The target is a carboxymuconolactone decarboxylase-like domain from a protein of the Micrococcales. Its site is a mostly helical surface, where a patch of alanine, valine and leucine is bordered by aspartates and arginines.

Target sequence: MMRRPLPFLDKAAPEAWDLLGEVRRAVAEQNESAGIARTTLELMYLRISQLNGCAFCVDLHHRRAVRAGAPDDQVAQLPVWRDSPSFDAVERVALLLGETVTTLPEPMVRDRDLMTARDALGEQAFAALEWSAVLMTTYNRLSVLSNHAVPGAR

Starting binder, a nanobody (VHH): QLQLVESGGGLVQAGGSLRLSCTASGSTVAMGWFRQGPGKEREFVASIFVDIGTIYYADSVKGRFTISRDNAKNTLYLQMNSLKSEDTAVYYCAAFSFDRDGYLVFHWGKGTRVTVSS

Backbone model:
């Protein structure tokens, strides 16, 4: 017995998908304005995608992290980044922020971790990374819930 | 416990310059400057990540303030140029480290007062 396919959410709501693309463009501009390195972004995207269980997104951001210059040991050790010597301090702050946004721990823990990241990075870079993490989670969910890869997760 | 000692504050006329210093007693992964003006909340000014030298600035100080660090002396600097009356504040040095669980924690200095007269 064949199950009915789930809708492709990007195709089922093309206007909403187009507007999300404009949000993605704006967030990308904020990342560039804040001077956030491409490797930092791709490592954070890859980690968020691992946590959200998006196989397509993991493959995409793995390839992009490597293209941005992430060495093999960073990518291999990403699930255990806290115990790895291969990540610099900015990467560690971005990974902490990405995990916090993705998992939304208890309010006291979440607020402490978010405020500490903001204090280390300043308002501009913190807001850019937080928006990027929220947006990456959105694309992860659209792909997983649509049971297919969605274009434009870049 | 990590000790942070600030110096260099004082009274200066608008348009003038000051240089703040902060010496840390131990290793850090990042250091920064914050400030608290009269009746205001403490706000971020600038930070520097020690290992790679990445720097972030608040929009209100970009182009006027420069953060730098002397690694040999474990000393953080803030060069403040083109000072305005709204820069009047107590300036705090901060240092950041990762704890054993990988969380970012930070330590404050006691602050140094900067007053900009118009």
């Amino acid at each position: 017995m064949m199950r009915r396919p789930l809708p492709f959410l990007d195709k089922a709501a093309p206007e909403a998908w187009d507007l999300l693309g404009e949000v993605r463009r704006a967030v990308a501009e904020q990342n560039e304005s804040a001077g956030i390195a491409r490797t930092t972004l791709e490592l954070m995207y890859l980690r968020i995608s691992q946590l959200n269980g998006c196989a397509f997104c993991v493959d995409l951001h793995h390839r992009r992290a490597v293209r941005a210059g992430a060495p093999d040991d960073q990518v291999a050790q990403l699930p255990v980044w806290r115990d790895s010597p291969s990540f610099d301090a900015v990467e560690r702050v971005a990974l902490l922020l990405g995990e916090t946004v993705t998992t939304l721990p208890e309010p006291m823990v979440r607020d402490r971790d978010l405020m500490t990241a903001r204090d280390a990075l300043g308002e501009q870079a913190f807001a850019a990374l937080e928006w990027s993490a929220v947006l990456m989670t959105t694309y992860n969910r659209l792909s997983v819930l649509s049971n297919h890869a969605v274009p434009g997760a870049r | 416990q990590l000790q942070l000692v600030e110096s260099g504050g004082g009274l200066v006329q608008a348009g003038g310059s000051l240089r703040l210093s902060c010496t840390a007693s131990g290793s850090t992964v990042a250091m920064g400057w914050f400030r608290q003006g009269p009746g205001k909340e403490r706000e971020f000014v600038a930070s520097i990540f020690v290992d790679i030298g990445t720097i972030y600035y608040a929009d209100s100080v970009k182009g006027r303030f420069t953060i730098s660090r002397d690694n040999a002396k474990n000393t953080l600097y803030l060069q403040m140029n083109s000072l305005k009356s709204e820069d009047t504040a107590v300036y705090y040095c901060a240092a950041f480290s990762f704890d054993r669980d990988g969380y970012l924690v930070f330590h404050w200095g006691k602050g140094t007062r900067v007053t900009v007269s118009s």

All structures and binding effects described here are computed, not measured. Numbering runs sequentially along each chain and follows no antibody scheme.

At the start, the nanobody's second binding loop, CDR2, covers the target around Ala89 and Val90. Its third, CDR3, reaches from the target's Arg82 to the helix bearing Asp113, Thr116 and Asp119. Framework residue Phe34 also meets target Asp119, while Phe44 lies against target Leu121 and Gly122. Each candidate is made from, and compared with, the best design so far, called the template.

The first candidate has leucine in place of Tyr56, just after CDR2, and predicted binding is far weaker. The tyrosine rests against the target's Leu121 and Ala125, whereas the leucine variant cannot be placed reliably on the target. Hydrophobic character alone seems insufficient here; the reach or flat face of the ring probably matters.

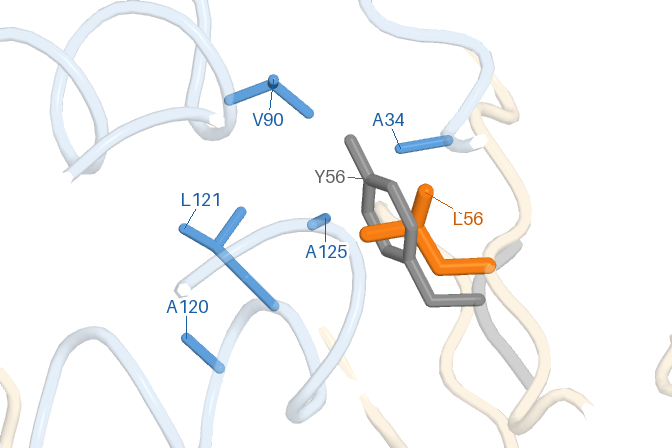
Leucine (orange) in place of Tyr56 (gray), with target residues in blue, including Leu121 and Ala125. In every panel, a dashed line is a polar contact in that particular model; the text counts only contacts that most of the models share.

With threonine in place of both Ile52 in CDR2 and Ser97 in CDR3, predicted affinity is higher, and this candidate becomes the template. Ile52 touches the target's Asp88 and Val90, while Thr52 keeps only Asp88, a charged neighbor that may prefer a small polar group. Position 97 has no lasting target contact in either form, but could contribute through loop shape.

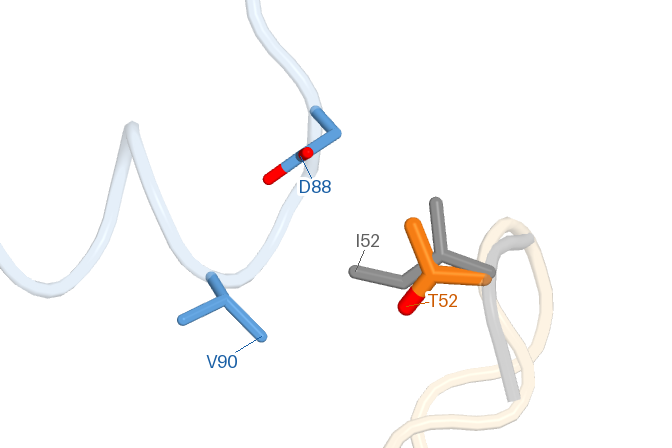
Threonine in place of Ile52, beside target Asp88 and Val90.

Glutamine in place of Phe49 in CDR2, together with methionine in place of Phe106 in CDR3, is computed to be highly unfavorable. Phe49 spans the target's Ala89, Val90, Val93, Ala120 and Leu121, and Phe106 leans on its Thr116 and Asp119. No dependable complex emerges after the change. A polar amide is probably a poor match for the nonpolar patch, although the methionine may share the blame.

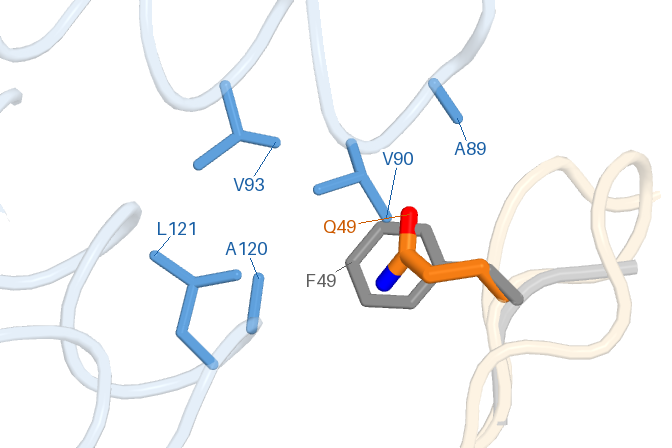
Glutamine in place of Phe49, overlaid on the template's pose, with target Ala89, Val90, Val93, Ala120 and Leu121.

A candidate with isoleucine in place of Asp51 in CDR2 and arginine in place of Tyr103 in CDR3 scores far below the template. Asp51 hydrogen-bonds to the backbone of target Ala89, despite the nearby negative charge of target Asp88. Tyr103 lies against the target's Leu96, Arg112 and Asp113. The candidate's placement is uncertain, but an isoleucine side chain cannot supply that hydrogen bond, which is one plausible cause.

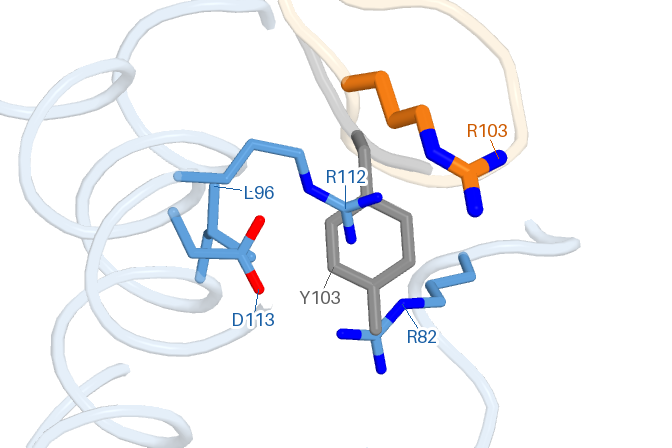
Arginine in place of Tyr103, with target Arg82, Leu96, Arg112 and Asp113.

Valine in place of Asp51 and leucine in place of Phe98, in CDR3, make predicted binding much weaker. The binder again finds no well-defined position. Valine lacks the oxygens that let aspartate bond to target Ala89, and leucine removes a ring that covers target Ala89 and Arg92. Either loss could account for the result.

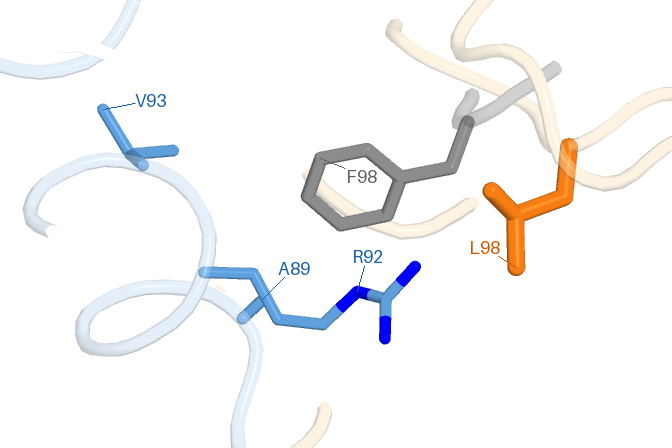
Leucine in place of Phe98, overlaid on the template's pose, with target Ala89, Arg92 and Val93.

Threonine in place of Ile55 in CDR2, paired with arginine in place of Tyr103, is predicted to be helpful, and both are carried forward. Arg103 gives up the tyrosine's packing with target Leu96 and Arg112 but forms a salt bridge to Asp113. Nearby, Phe96 gains contact with target Thr116 as Phe106 loses it, and Phe98 reaches target Val93. Position 55 makes no steady contact before or after, so the salt bridge is the likelier explanation, though it is not isolated. Since arginine is tolerated here, its earlier partner, Ile51, probably caused that pair's decline.

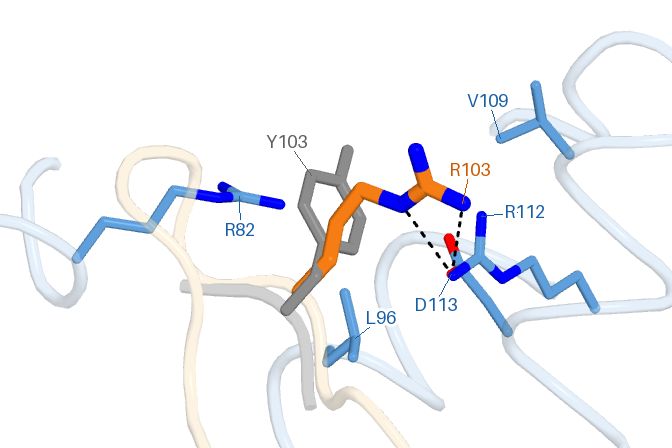
Arginine in place of Tyr103, among target Arg82, Leu96, Val109, Arg112 and Asp113.

With glycine in place of Ser47, at the foot of CDR2, and glutamate in place of Phe96 in CDR3, predicted affinity is far lower. Ser47 hydrogen-bonds to the backbone of target Ala120, and Phe96 covers target Thr116, Asp119 and Ala120. Stripped of that hydroxyl and ring, the binder sits differently: Gly47 grazes target Met108, and Glu96 meets Met108 and the similarly charged Asp111. An acid may be unwelcome at the original spot beside Asp119.

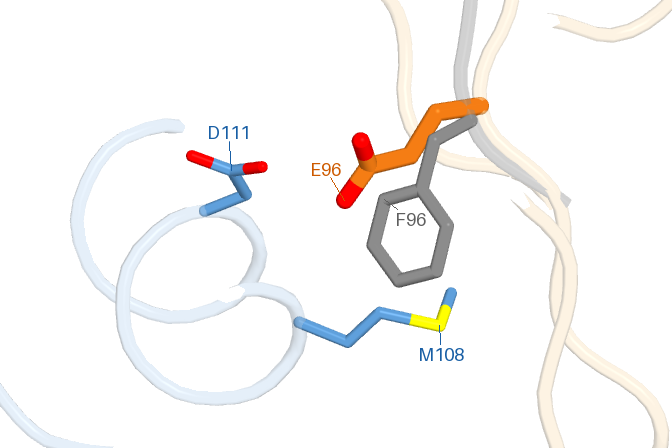
Glutamate in place of Phe96, with the template overlaid on the new pose near target Met108 and Asp111.

Phenylalanine in place of Ser47 and arginine in place of Phe106 are together predicted to be very harmful. Phe47 presses against target Ala120 without the serine's hydrogen bond, while Arg106 adds a salt bridge to the existing contact with target Asp119. An attractive charge pair thus guarantees nothing. The lost bond or the extra bulk at 47 may outweigh it, or arginine itself may fit poorly.

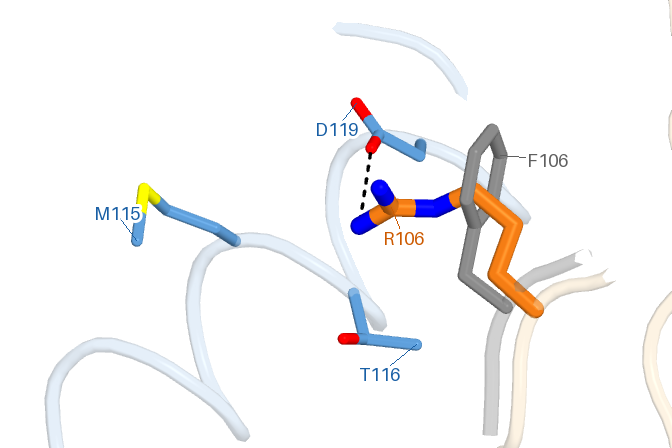
Arginine in place of Phe106, with target Met115, Thr116 and Asp119.

The candidate with tyrosine in place of both Phe96 and Arg103 scores far below the template. Tyr96 stays on the target's Asp119 and Ala120 and hydrogen-bonds to the Asp119 backbone, but leaves Thr116. Tyr103 rests on target Leu96 and Asp113 with no salt bridge. Losing the charge pair is a reasonable explanation, though the added hydroxyl at 96 may carry its own cost.

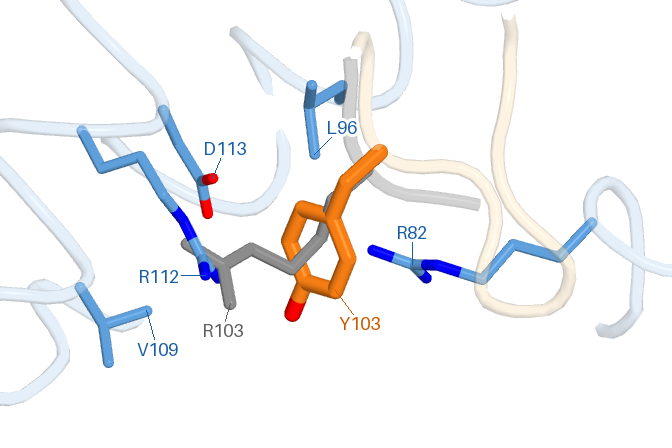
Tyrosine in place of Arg103, with target residues including Leu96, Arg112 and Asp113.

Alanine in place of Phe106, on its own, gives stronger predicted binding and enters the template. The phenylalanine lies against target Asp119, whereas the alanine only brushes target Thr116. The contacts do not explain the gain directly. Perhaps a large nonpolar ring earns little beside a carboxylate, and removing it lets CDR3 settle more easily.

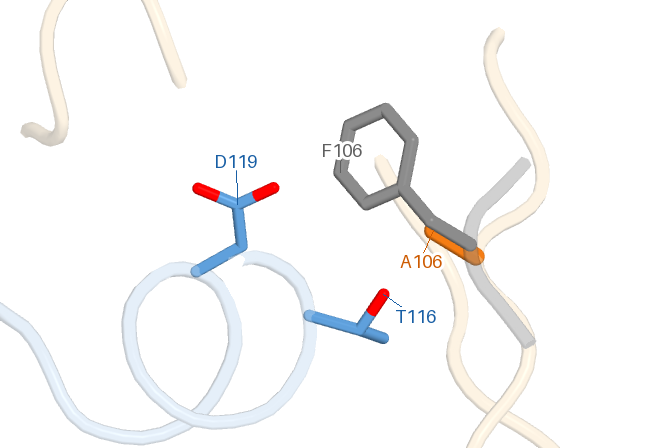
Alanine in place of Phe106, near target Thr116 and Asp119.

Methionine in place of Phe96, combined with leucine in place of Arg103, is computed to be strongly unfavorable. Met96 retains the target's Asp119 and Ala120 but not Thr116, and Leu103 merely skims target Val109 and Asp113. The backbone hydrogen bond from binder Asp101 to target Arg82 also disappears. New packing, of Asp51 on target Ala89 and Leu104 on target Leu96 and Ala117, apparently cannot make up for the missing ring and polar links.

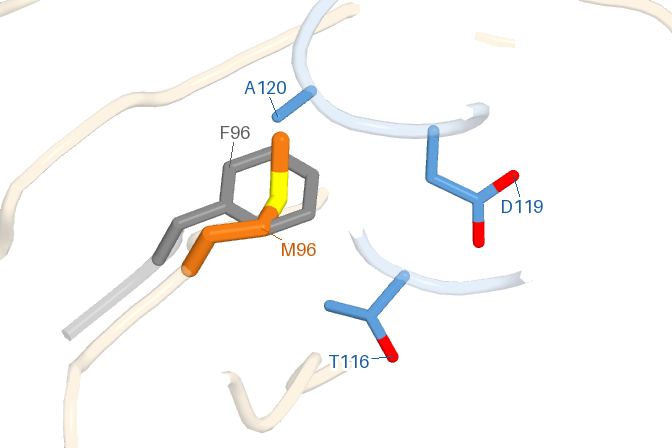
Methionine in place of Phe96, with target Thr116, Asp119 and Ala120.

When leucine stands in place of Phe49 and methionine in place of Asp51, predicted affinity is much lower. No trustworthy arrangement of the complex is found. The pair removes both the ring over the target's nonpolar patch and the carboxylate bonded to its Ala89, so CDR2 plausibly loses its grip in both respects.

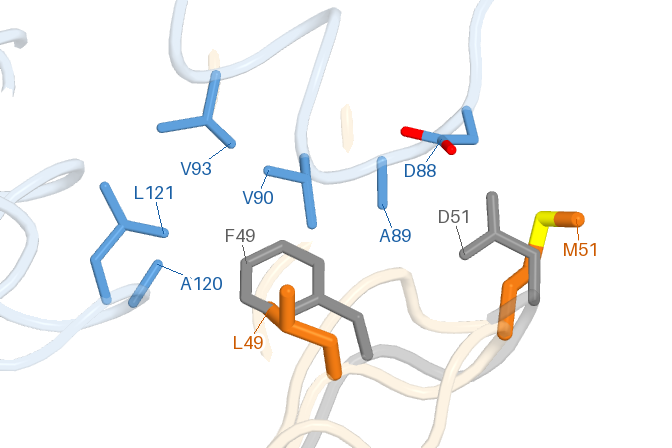
Leucine in place of Phe49 and methionine in place of Asp51, with target residues including Asp88, Ala89, Val93 and Leu121.

Tryptophan in place of Phe49 and glutamate in place of Phe98 yield a candidate that scores far below the template. Both phenylalanines ordinarily touch the target's Ala89 and Val93. Now the binder shifts, setting Trp49 against target Arg63 and Pro151 and pairing Glu98 with target Arg63 and Arg64. The move suggests that the original patch does not accept the larger ring, the charge, or both.

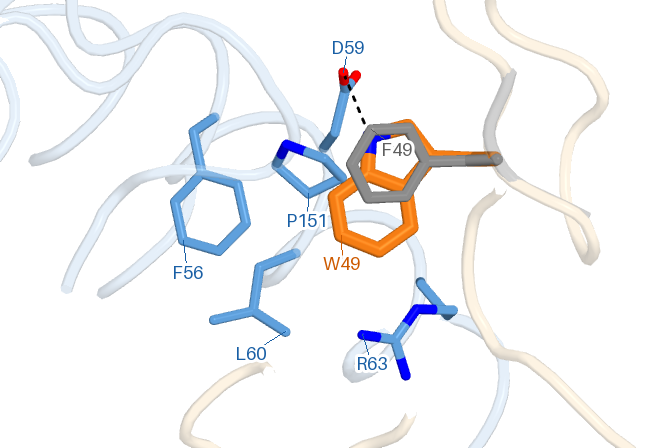
Tryptophan in place of Phe49, with the template overlaid on the new pose near target residues including Arg63 and Pro151.

With phenylalanine in place of Asp51 and tyrosine in place of Val105 in CDR3, predicted binding is far weaker. Phe51 makes no persistent contact, so the bond to target Ala89 goes along with the repulsion from target Asp88. Position 105 stays peripheral, glancing off target Thr116 as valine, and off Arg112 too as tyrosine. The hydrogen bond therefore seems worth more than relief from the like charge.

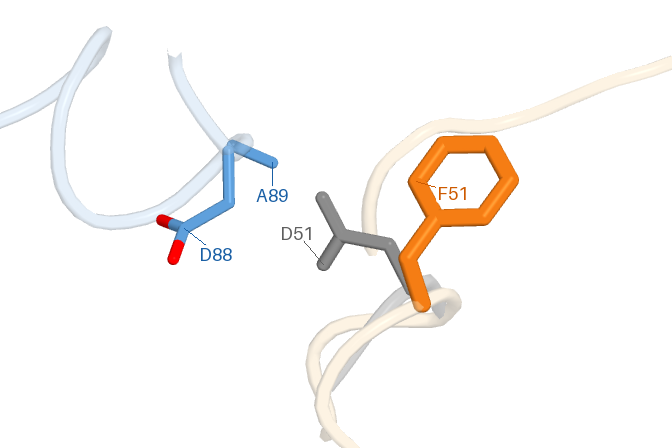
Phenylalanine in place of Asp51, with target Asp88 and Ala89.

Tyrosine in place of Phe96, this time with tryptophan in place of Arg103, is predicted to be very harmful. Tyr96 preserves the packing on target Thr116, Asp119 and Ala120, while Trp103 lies against target Leu96 and Asp113 but cannot form a salt bridge. That points toward the lost charge, although tyrosine at 96 is not cleared of a role.

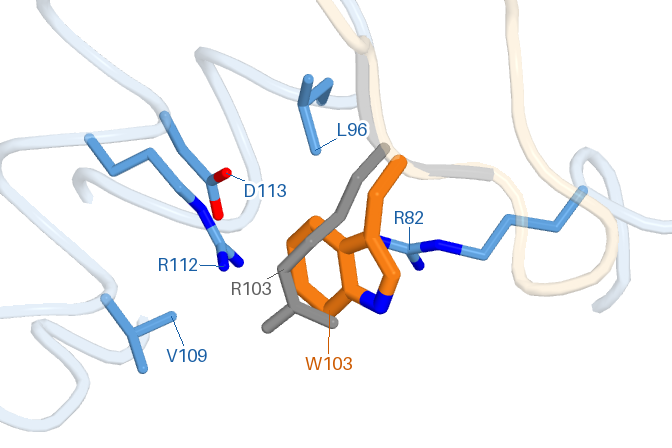
Tryptophan in place of Arg103, with target residues including Leu96, Arg112 and Asp113.

Threonine in place of Asp51 and arginine in place of Phe96 are computed to be highly unfavorable as a pair. The nanobody adopts another orientation, in which position 51 leaves target Ala89 for Ile36 and Ala125. Arg96 scarcely reaches target Asp119, where the phenylalanine lay along the helix. Neither the hydroxyl nor the complementary charge appears enough to hold the original arrangement.

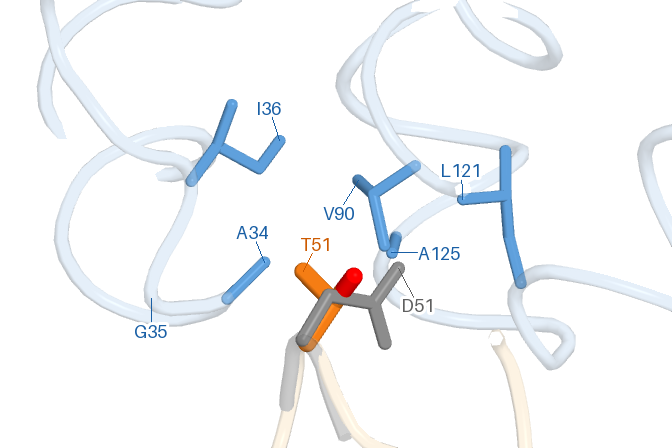
Threonine in place of Asp51, with the template overlaid on the new pose near target residues including Ile36 and Ala125.

Leucine in place of Phe49, as a lone replacement, leaves predicted affinity far lower. Leucine keeps the target's Val90 and Leu121 but misses Ala89, Val93 and Ala120. The effects spread: Phe44 loses target Leu121, Asp51 draws away from target Asp88, and the backbone bond to target Arg82 passes from Asp101 to Gly102. Phe98 and Leu104 pick up target Trp81 and Leu96, respectively. Even so, a smaller aliphatic side chain seems unable to substitute for the ring that fills this patch.

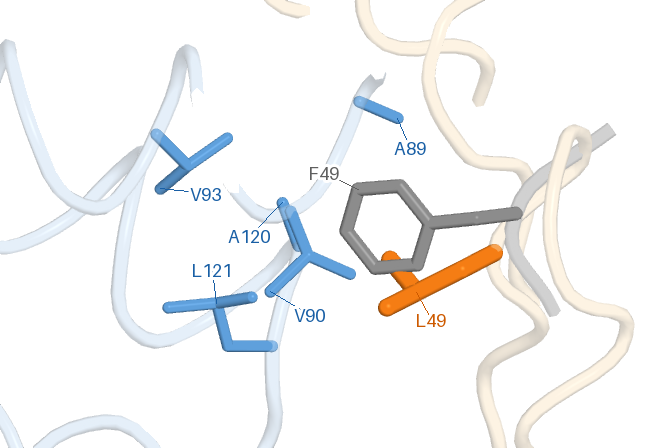
Leucine in place of Phe49, with target Ala89, Val90, Val93, Ala120 and Leu121.

Glutamine in place of Asp101 in CDR3 is predicted to be harmless but scores about level with the template, which is retained. Asp101 has a backbone hydrogen bond to target Arg82, which Gln101 touches only lightly. Neither that bond nor the negative charge appears essential.

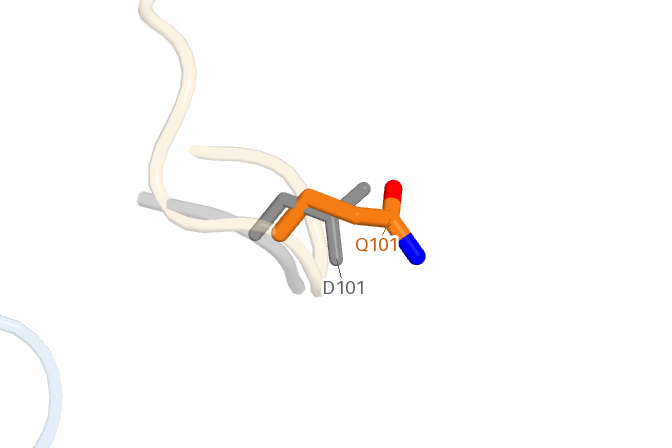
Glutamine in place of Asp101, with no target residue close enough to be drawn.

The best design overall has threonine in place of Ile52, Ile55 and Ser97, arginine in place of Tyr103, and alanine in place of Phe106. Its predicted binding is far stronger than that of the start, and its interface is modelled with confidence.

Final sequence: QLQLVESGGGLVQAGGSLRLSCTASGSTVAMGWFRQGPGKEREFVASIFVDTGTTYYADSVKGRFTISRDNAKNTLYLQMNSLKSEDTAVYYCAAFTFDRDGRLVAHWGKGTRVTVSS

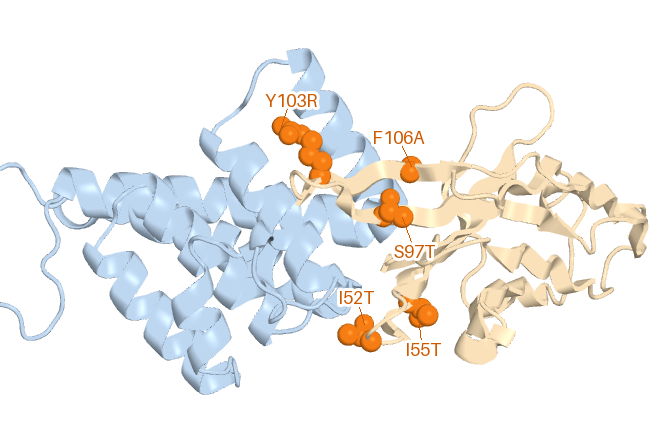
The final complex, with the target pale blue, the binder pale orange and side chains that differ from the start as orange spheres.

For this target, the predictions favor aromatic rings over the nonpolar helical surface. The clearest cases are Phe49, spanning target Ala89, Val90, Val93, Ala120 and Leu121, and Tyr56, on target Leu121 and Ala125; leucine serves poorly at either position. Paired replacements also support keeping Phe96 along the target helix from Thr116 to Ala120, and Phe98 against target Ala89, Arg92 and Val93.

Around these rings, again on evidence from pairs, the predictions favor well-placed polar groups: Ser47 and Asp51 bonding to the target backbone at Ala120 and Ala89, Arg103 pairing with target Asp113, and Thr52 beside target Asp88. Position 106 does better with a small side chain, and position 101 tolerates a neutral amide. The changes to avoid are shrinking, enlarging or charging the central rings, and trading the polar anchors at 47, 51 and 103 for hydrophobic bulk.